Biochemist: Which surface of our target, a LysR family transcriptional regulator, does this antibody Fv cover? These are the starting sequences.

Target: MPSLSLRIDLDPDGRVGPGKIALLEQIEAMGSISAAARAVGMSYKRAWDLVEESNRIFGKPLVSTQAGGRRGGGAELTPAGTAVVRRYRAIEEAAGKAAALHMEALQAEIDGA

Antibody: VH: QVQLQQSGPRLVRPSQTLSLTCAISGDSISANFVKWSWIRQSPSRGLEWLGRTSVGVSRSNYYAVSVKSRITVNPDTSRNQFTLQLNSVTPEDTALYYCARMRYFDKSDSFDMYWGQGTLVTVSS VL: QSALTQPASVSGSPGQSITISCTGTSSDVGGFNFVSWYQQHPDKAPKVLLYDVSRRPSGVSSRFSGSKSGNTASLTISGLQAEDQADYHCSSETSDLLWVFGGGTKLTVL

Co-folded model of the target and the binder:
């Protein structure tokens, strides 16, 4: 089955794609950047870089972290982070519906060579 | 030590609302980065996650598709507890109900999970 | 029907190794490294044995190990002991940020 992978370029200079969105979703689900990174198969350093980049793109925190005590802290989405994820997934759904017939036809070009 | 103490009725009639309470000691319902869940267990269905709530910077709730139209999970910060409400119950809702607390920690890269003692709820006339 | 498939039962003798499978789809077990395993003795709440496929909480014996290949996660218990006789459950996150469990596996030790 063909699939659609979207990257959205935002003004003045920002790119949001499936990698950043998947990470944000896992942070919400797990309450931890390190746990979210493991869940999606990326290094902790890369996950942290994506969080910082996402915050810079939108000019505000999308992820809230807290310095913890002995065992350390955690992470969660801010209201802005939640809104970004929801908007991205809504765009992806709408684009997927619009593209469905053309994606199937594109796949058939491979089979028909 | 974090402890979860459950309370609620053990018998509920069909079409009524099942309400259970999970009281928290040794932690706050408002603790950041914590997920508070209800999970049930029956011989026919095994373990079934029903839903979760989290309280923190941004409140969130997620519910299993099978019960989504009938379930509410609510935190109660004044009493340091959270509740399950399941509307319009049928005998298929008969199960052992657990509440649970889950949290991952970034610094230690560790995981905590605590379960309540379980409440057996029978739905019958 | 449980969302994840486990064998209903497995058995082994003391000292042997056994493996319990947990099969899902690309939208849960195959798509995420968020697979957990739970041990449950009669009349007790489940206890976490493994999380994130293969990580052990403090206090869990190294005889318990986990792995994943494709859409199937595995719990391996080495050096089987009588007290390992219990029910074993797996869970995974889904692409919709929900949790799903397997049907459970009853382990009988000889």
């Amino acid at each position: 089955m063909p699939s659609l992978s979207l990257r959205i370029d935002l003004d003045p200079d920002g790119r949001v794609g499936p990698g950043k969105i998947a990470l944000l979703e896992q942070i919400e689900a797990m309450g931890s950047i390190s746990a979210a990174a493991r869940a999606v198969g990326m290094s902790y350093k890369r996950a942290w870089d994506l969080v910082e980049e996402s915050n810079r793109i939108f000019g505000k925190p999308l992820v809230s972290t807290q310095a913890g005590g002995r065992r350390g802290g955690g992470a969660e989405l801010t209201p802005a982070g939640t809104a970004v994820v929801r908007r991205y997934r809504a765009i992806e759904e709408a684009a997927g519906k619009a593209a469905a017939l053309h994606m199937e036809a594109l796949q058939a070009e491979i089979d028909g060579a | 030590q974090v402890q979860l103490q459950q309370s609620g009725p053990r018998l509920v009639r069909p079409s009524q609302t099942l309400s259970l309470t999970c009281a928290i000691s040794g932690d706050s319902i408002s603790a950041n980065f914590v997920k508070w869940s209800w999970i049930r267990q029956s011989p026919s269905r095994g373990l079934e996650w029903l839903g979760r709530t989290s309280v923190g910077v941004s409140r969130s709730n997620y519910y299993a598709v099978s019960v989504k139209s009938r379930i509410t999970v609510n935190p109660d910060t004044s009493r340091n507890q959270f509740t399950l409400q399941l509307n319009s119950v049928t005998p298929e809702d008969t199960a052992l109900y657990y509440c649970a607390r889950m949290r991952y920690f970034d610094k230690s890269d560790s995981f905590d999970m605590y379960w309540g003692q379980g409440t057996l709820v029978t739905v019958s006339s | 029907q449980s969302a994840l498939t486990q064998p209903a039962s497995v058995s082994g003798s003391p000292g042997q190794s056994i493996t319990i499978s947990c099969t899902g789809t690309s939208s849960d077990v195959g798509g995420f490294n968020f697979v957990s395993w739970y041990q449950q003795h009669p009349d007790k709440a489940p206890k976490v044995l493994l999380y994130d496929v293969s990580r052990r909480p403090s206090g869990v014996s190294s005889r318990f190990s986990g792995s994943k290949s494709g859409n199937t996660a595995s719990l391996t218990i080495s050096g089987l002991q009588a007290e390992d006789q219990a029910d074993y459950h797996c869970s995974s996150e889904t692409s919709d940020l929900l949790w799903v469990f397997g049907g459970g596996t009853k382990l009988t030790v000889l």

Structural biologist: It covers a largely helical patch from target Glu25 to Ala39, plus the strands and loop from Ser64 to Glu76. Numbering runs sequentially along each chain. All structures and binding effects here are computed, reflecting how a predictive model judges the interface, and none is measured.

Biochemist: The first step pairs heavy-chain S60T with light-chain D52T. Do they make this a better binder?

Structural biologist: Heavy-chain Ser60, in CDR-H2, hydrogen-bonds to target Glu28, while light-chain Asp52, in CDR-L2, forms a salt bridge with target Arg38. Yes, the pair is predicted to bind better and becomes the working design. Thr60 rests against Glu28, and Thr52 both hydrogen-bonds to Arg38 and lies against it. Threonine's combination of hydroxyl and methyl may suit these partners, but neither change can be credited alone.

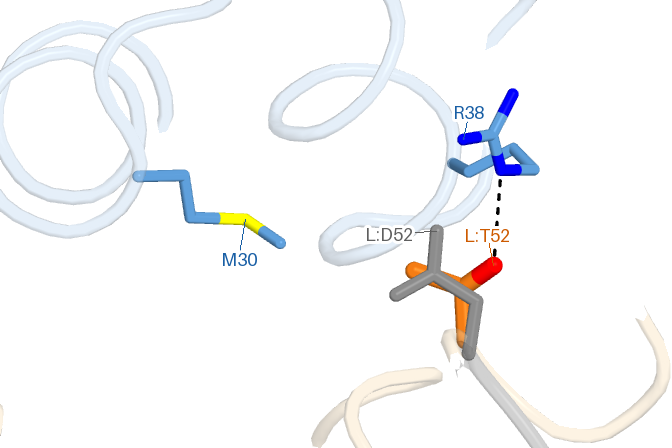
Light-chain D52T is shown with the old side chain gray, the new one orange, and target Met30 and Arg38 blue. These views use one predicted model apiece and draw its polar contacts as dashes; a bond that most other predictions lack is treated as absent in the text.

Biochemist: In what direction, if any, would heavy-chain N32R move binding?

Structural biologist: Asn32, in CDR-H1, only grazes target Gln66 and Glu76 in the working design. Predicted binding moves upward, so the change is kept. Arg32 hydrogen-bonds to target Ser64 and forms a salt bridge with Glu76, probably because it has the reach and charge that asparagine lacks.

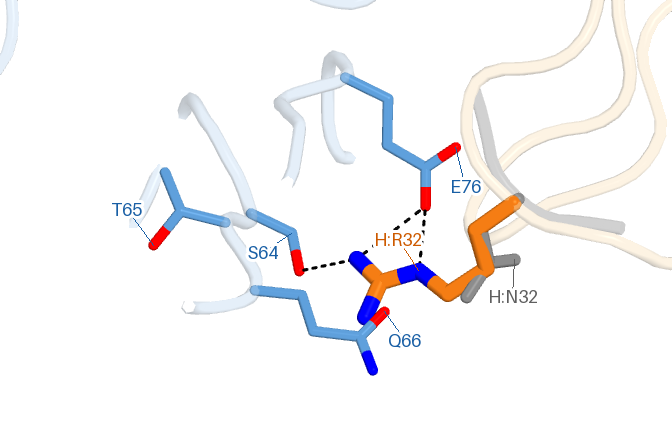
Heavy-chain N32R is shown with target Ser64, Gln66 and Glu76.

Biochemist: What does light-chain E93F do to binding?

Structural biologist: Glu93, in CDR-L3, hydrogen-bonds to target Gln26. The change weakens predicted binding and is dropped. Phe93 meets target Ala29, which apparently cannot repay the lost polar contact. Hydrogen bonds from heavy-chain Phe105 and Asp109 to target Ser32 and Ser34 also disappear.

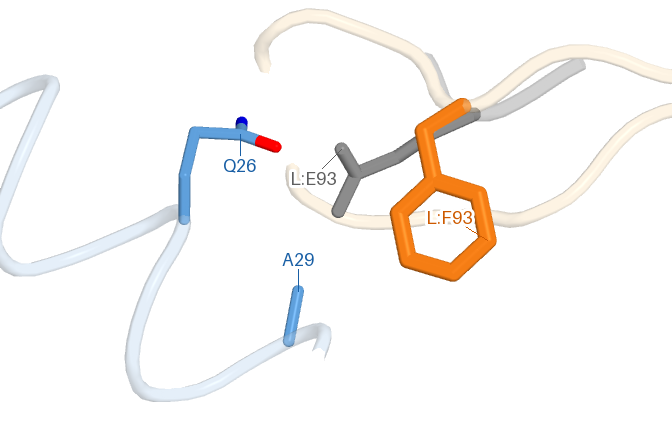
Light-chain E93F appears beside target Gln26 and Ala29.

Biochemist: Should I expect light-chain L97I to boost binding?

Structural biologist: Leu97, in CDR-L3, sits against target Glu25. No, expect about the same binding, so leucine stays. Isoleucine adds contact with target Ala29, but hydrogen bonds elsewhere to target Gln26, Glu28 and Ser32 are lost, perhaps cancelling the gain.

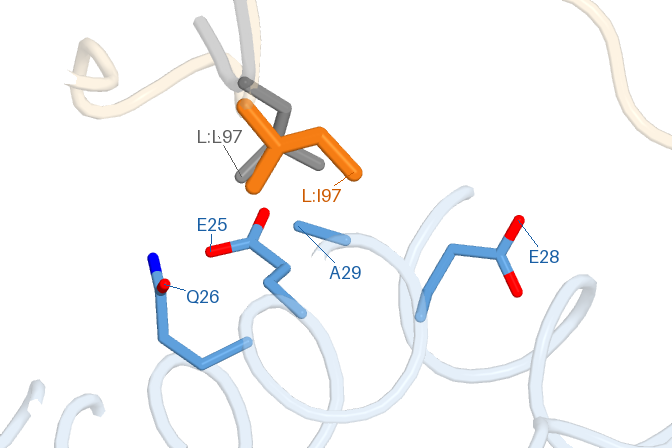
Light-chain L97I is shown with target Glu25, Gln26, Glu28 and Ala29.

Biochemist: Does heavy-chain K35L make this a better binder?

Structural biologist: Lys35, in CDR-H1, grips target Glu28 through a salt bridge and a hydrogen bond to its backbone, and also touches Ala29. No, the prediction is a far worse binder, and lysine remains. Leucine merely brushes target Ala29 and Met30, and neighboring contacts fall away. This acidic spot seems to need a positive hydrogen-bond donor.

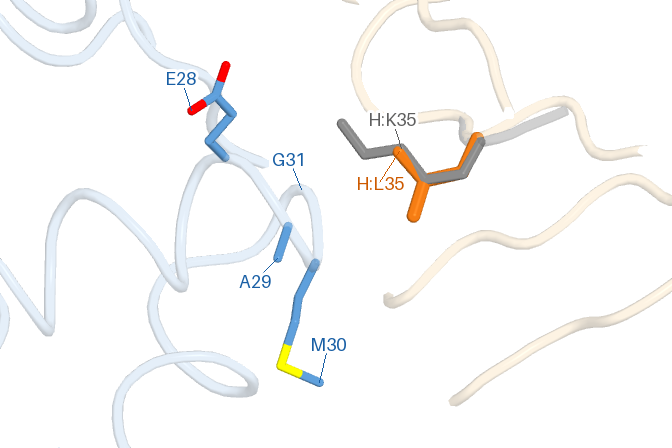
Heavy-chain K35L appears with target Glu28 through Gly31.

Biochemist: Which way, if any, would heavy-chain R52H move binding?

Structural biologist: Arg52, in CDR-H2, forms a salt bridge with target Glu28 in the starting model, but hardly reaches Glu28 or Ala29 in the working design. Computed binding moves sharply downward, so arginine stays. Histidine makes no stable target contact, and Glu28 loses its salt bridge to heavy-chain Lys35 and its hydrogen bond to heavy-chain Thr60. Arginine's own contacts don't explain so large a drop; it may organize those neighbors.

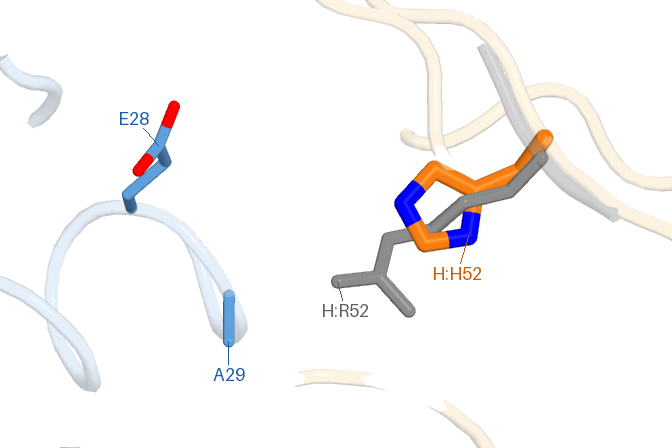
Heavy-chain R52H is shown with target Glu28 and Ala29.

Biochemist: What does heavy-chain S58Q do to binding?

Structural biologist: Ser58, in CDR-H2, lies against target Pro79. The change strengthens modelled binding and joins the working design. Gln58 keeps that contact and hydrogen-bonds to target Thr82 and the backbone of Leu77 and Thr78. Its longer reach and polar amide apparently outweigh losses elsewhere, including the heavy-chain Lys35 salt bridge.

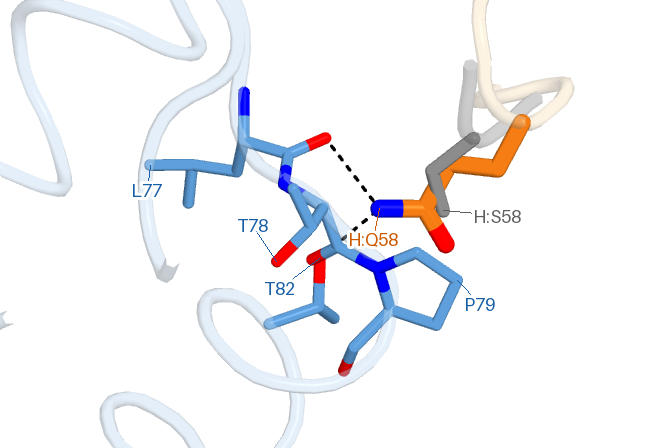
Heavy-chain S58Q appears with target Leu77, Thr78, Pro79 and Thr82.

Biochemist: Should I expect a boost from heavy-chain Y104M?

Structural biologist: Tyr104, in CDR-H3, nestles against target Met30 and Ala35. No, expect a decline, so tyrosine is retained. Methionine touches the same residues, leaving the result unexplained by contacts alone. A rigid ring may fill the space better than a flexible chain.

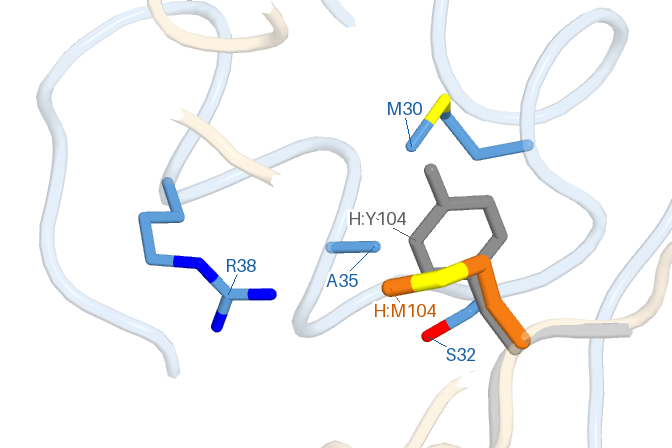
Heavy-chain Y104M is shown with target Met30, Ser32, Ala35 and Arg38.

Biochemist: Does heavy-chain D106K make the antibody a better binder?

Structural biologist: Asp106, in CDR-H3, centers a hydrogen-bond network involving target Ser32 and Ser34 and the backbone of Ile33, Ser34 and Gly73. No, it is predicted to be much worse, and aspartate stays. The variant cannot be placed reliably, so its contacts are unknown. A short carboxylate suits hydroxyls and backbone amides at the start of a helix, where a long, positive side chain probably fits poorly.

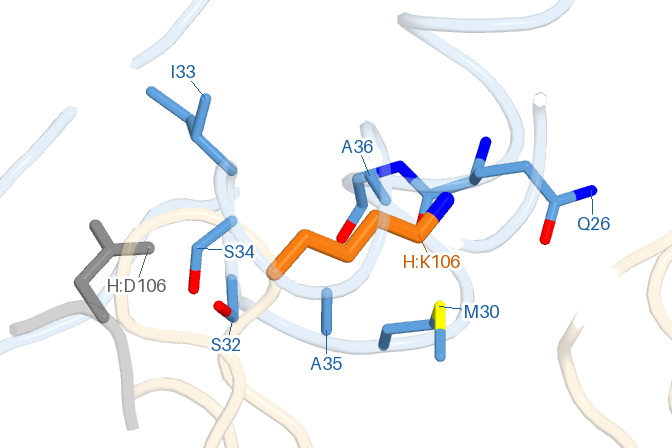
Heavy-chain D106K is laid onto the earlier design's pose, near target Ser32, Ile33, Ser34 and Ala35.

Biochemist: In what direction, if any, would light-chain F32W shift binding?

Structural biologist: Phe32, in CDR-L1, leans on target Gln26. Predicted binding stays put, and the working design keeps phenylalanine. Tryptophan also reaches target Ala22 and Val40, but that extra coverage seems to add little.

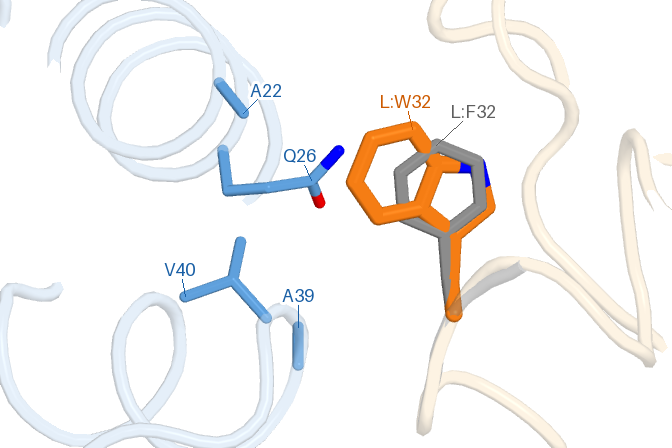
Light-chain F32W appears with target Ala22, Gln26, Ala39 and Val40.

Biochemist: What does heavy-chain F105Y do to binding?

Structural biologist: Phe105, in CDR-H3, lies against target Arg71. Modelled binding holds steady, so the change is not adopted. Tyrosine makes the same contact, suggesting that the ring does the work and the hydroxyl is simply tolerated.

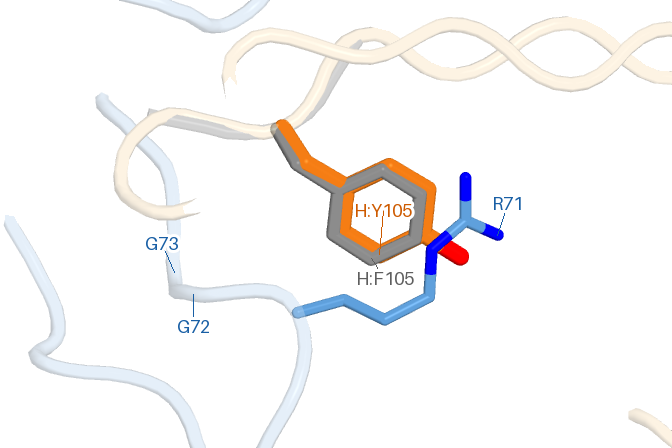
Heavy-chain F105Y is shown with target Arg71, Gly72 and Gly73.

Biochemist: Should I expect heavy-chain T60R together with light-chain T52Y to boost binding?

Structural biologist: Heavy-chain Thr60 touches and hydrogen-bonds to target Glu28, and light-chain Thr52 does likewise with target Arg38. No, expect a steep decline; both threonines stay. The replacements still touch those partners but lose the hydrogen bonds, and Arg60 forms no salt bridge. Heavy-chain Tyr62 and light-chain Arg55 also lose packing. Crowding is plausible, though either change could be responsible.

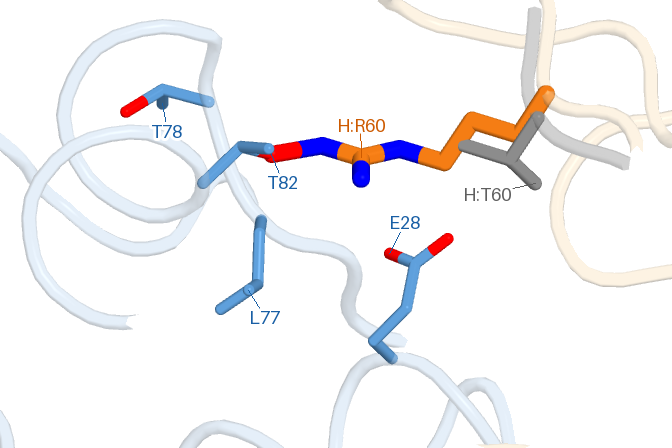
Heavy-chain T60R appears with target Glu28, Leu77, Thr78 and Thr82.

Biochemist: Do heavy-chain F105L and light-chain R55V together make a better binder?

Structural biologist: Phe105 contacts target Arg71, while Arg55, in CDR-L2, lies against target Arg38 despite their like charges. No, the pair is predicted to be far worse and is discarded. Val55 still meets Arg38, but Leu105 leaves Arg71 and only skims target Ser32 and Ser34. Heavy-chain Ser108 also loses its hold on Arg71, although heavy-chain Arg103 gains hydrogen bonds to the target backbone at Gly72 and Gly73. The grip on that loop may be disturbed, but this step cannot separate the changes.

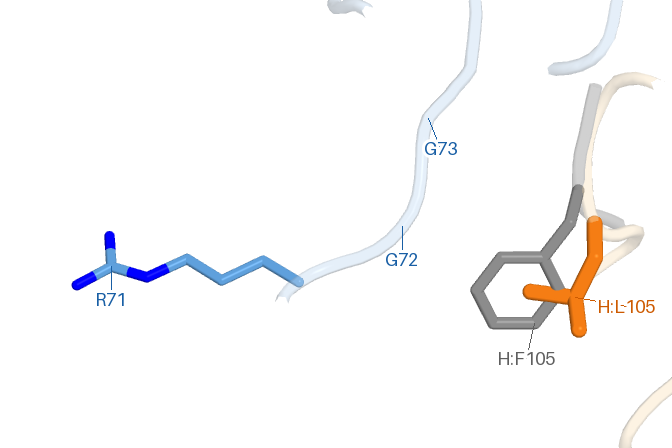
Heavy-chain F105L is shown with target Arg71, Gly72 and Gly73.

Biochemist: Which way, if any, would light-chain R55D move binding?

Structural biologist: Arg55 again starts against target Arg38, positive beside positive. Computed binding moves downward, so arginine remains. Asp55 does form a salt bridge with Arg38, but light-chain Thr52 loses its hydrogen bond and packing there. The new charge pair seemingly displaces a more useful arrangement.

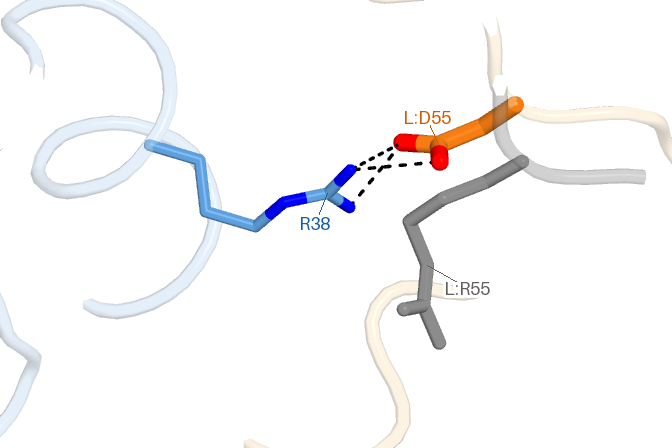
Light-chain R55D appears beside target Arg38.

Biochemist: What does heavy-chain F111A do to binding?

Structural biologist: Phe111, in CDR-H3, has only glancing contact with target Arg71. The change weakens predicted binding and is set aside. Alanine's contact is just as marginal, while light-chain Thr52 loses its hydrogen bond to target Arg38. The ring may act indirectly, by supporting the antibody's loops.

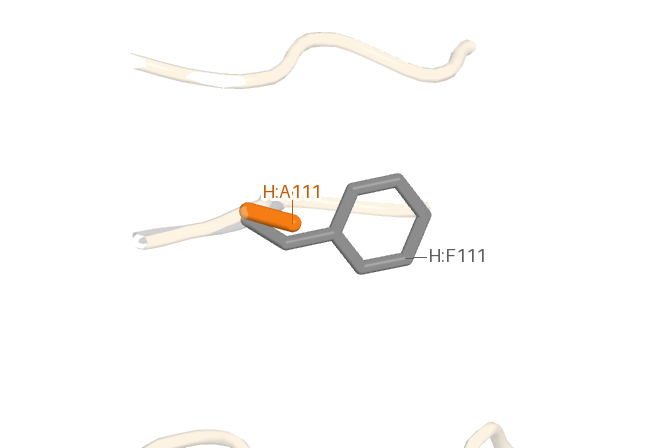
Heavy-chain F111A is shown with no target residue near enough to draw.

Biochemist: Should I expect heavy-chain Q58W to boost binding?

Structural biologist: Gln58 hydrogen-bonds to target Leu77, Thr78 and Thr82 and touches Pro79. No, expect a decline, so glutamine stays. Tryptophan spreads over target Ser64 and Glu76 through Pro79 without those bonds, and heavy-chain Val57 loses its backbone hydrogen bond to Glu76. Given how serine and glutamine compare, polar reach appears to matter more here than bulk.

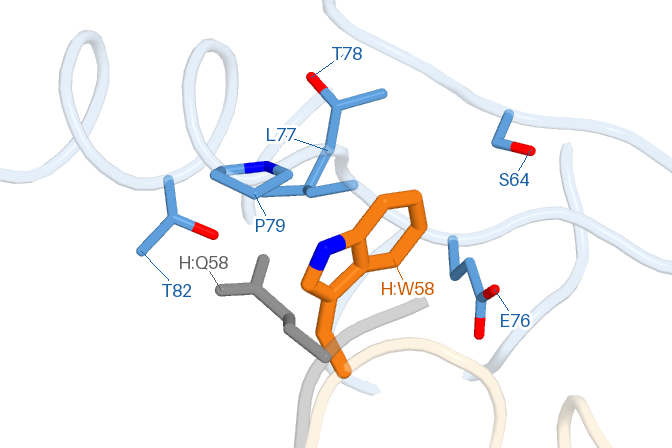
Heavy-chain Q58W appears with target Ser64, Glu76 through Pro79, and Thr82.

Biochemist: Does light-chain T52E make this a better binder?

Structural biologist: Thr52 holds target Arg38 through packing and a hydrogen bond. No, the prediction is a worse binder, and threonine stays. Glu52 forms a salt bridge with Arg38 and touches target Met30, with added packing elsewhere, so the contacts don't explain the decline. Stripping water from a carboxylate may cost more than the bridge returns, which could also apply to the original aspartate.

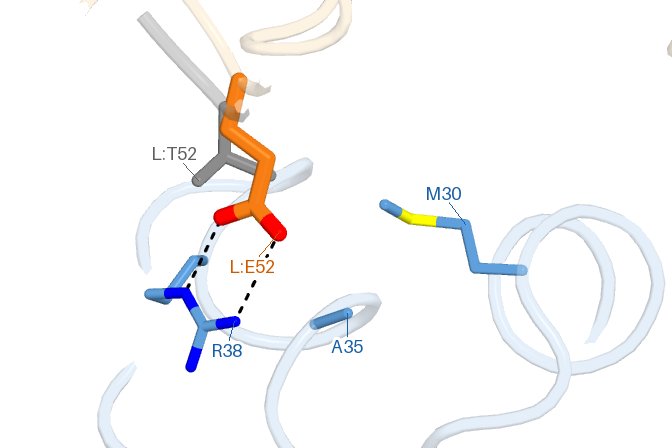
Light-chain T52E is shown with target Met30, Ala35 and Arg38.

Biochemist: Which design comes out best overall?

Structural biologist: The one carrying heavy-chain N32R, S58Q and S60T with light-chain D52T. It is predicted to bind far better than the starting antibody, and its interface is modelled with confidence.

Its sequence: VH: QVQLQQSGPRLVRPSQTLSLTCAISGDSISARFVKWSWIRQSPSRGLEWLGRTSVGVQRTNYYAVSVKSRITVNPDTSRNQFTLQLNSVTPEDTALYYCARMRYFDKSDSFDMYWGQGTLVTVSS VL: QSALTQPASVSGSPGQSITISCTGTSSDVGGFNFVSWYQQHPDKAPKVLLYTVSRRPSGVSSRFSGSKSGNTASLTISGLQAEDQADYHCSSETSDLLWVFGGGTKLTVL

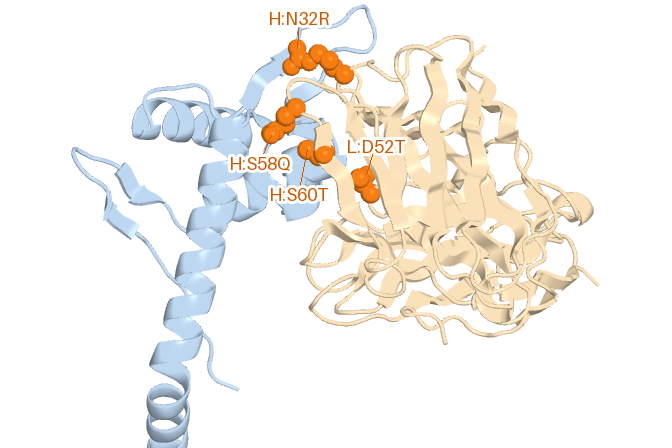
The whole final complex is shown with the target pale blue, the antibody pale orange, and side chains that differ from the start as orange spheres.

Biochemist: So what does this target want from a binder?

Structural biologist: The predictions favor a heavy-chain CDR-H3 with a short acid at 106 for target Ser32 through Ser34, tyrosine at 104 against target Met30 and Ala35, either phenylalanine or tyrosine at 105 beside target Arg71, and Phe111 left in place. Around target Glu28, they favor positive heavy-chain Lys35 and Arg52. Long, polar side chains extend the interface, with heavy-chain Arg32 reaching target Glu76 and heavy-chain Gln58 bonding to target Leu77, Thr78 and Thr82. Compact threonines at heavy-chain 60 and light-chain 52 are favored as a pair, and light-chain Glu93 gives target Gln26 a polar partner.

They argue against reversing the charge at heavy-chain 106, trading hydrogen bonds for hydrophobic bulk, or assuming that a residue with little target contact is dispensable. Extra packing at light-chain 32 or 97 brings no clear gain, and acids introduced at light-chain 52 or 55 lower predicted binding even though they form salt bridges with target Arg38.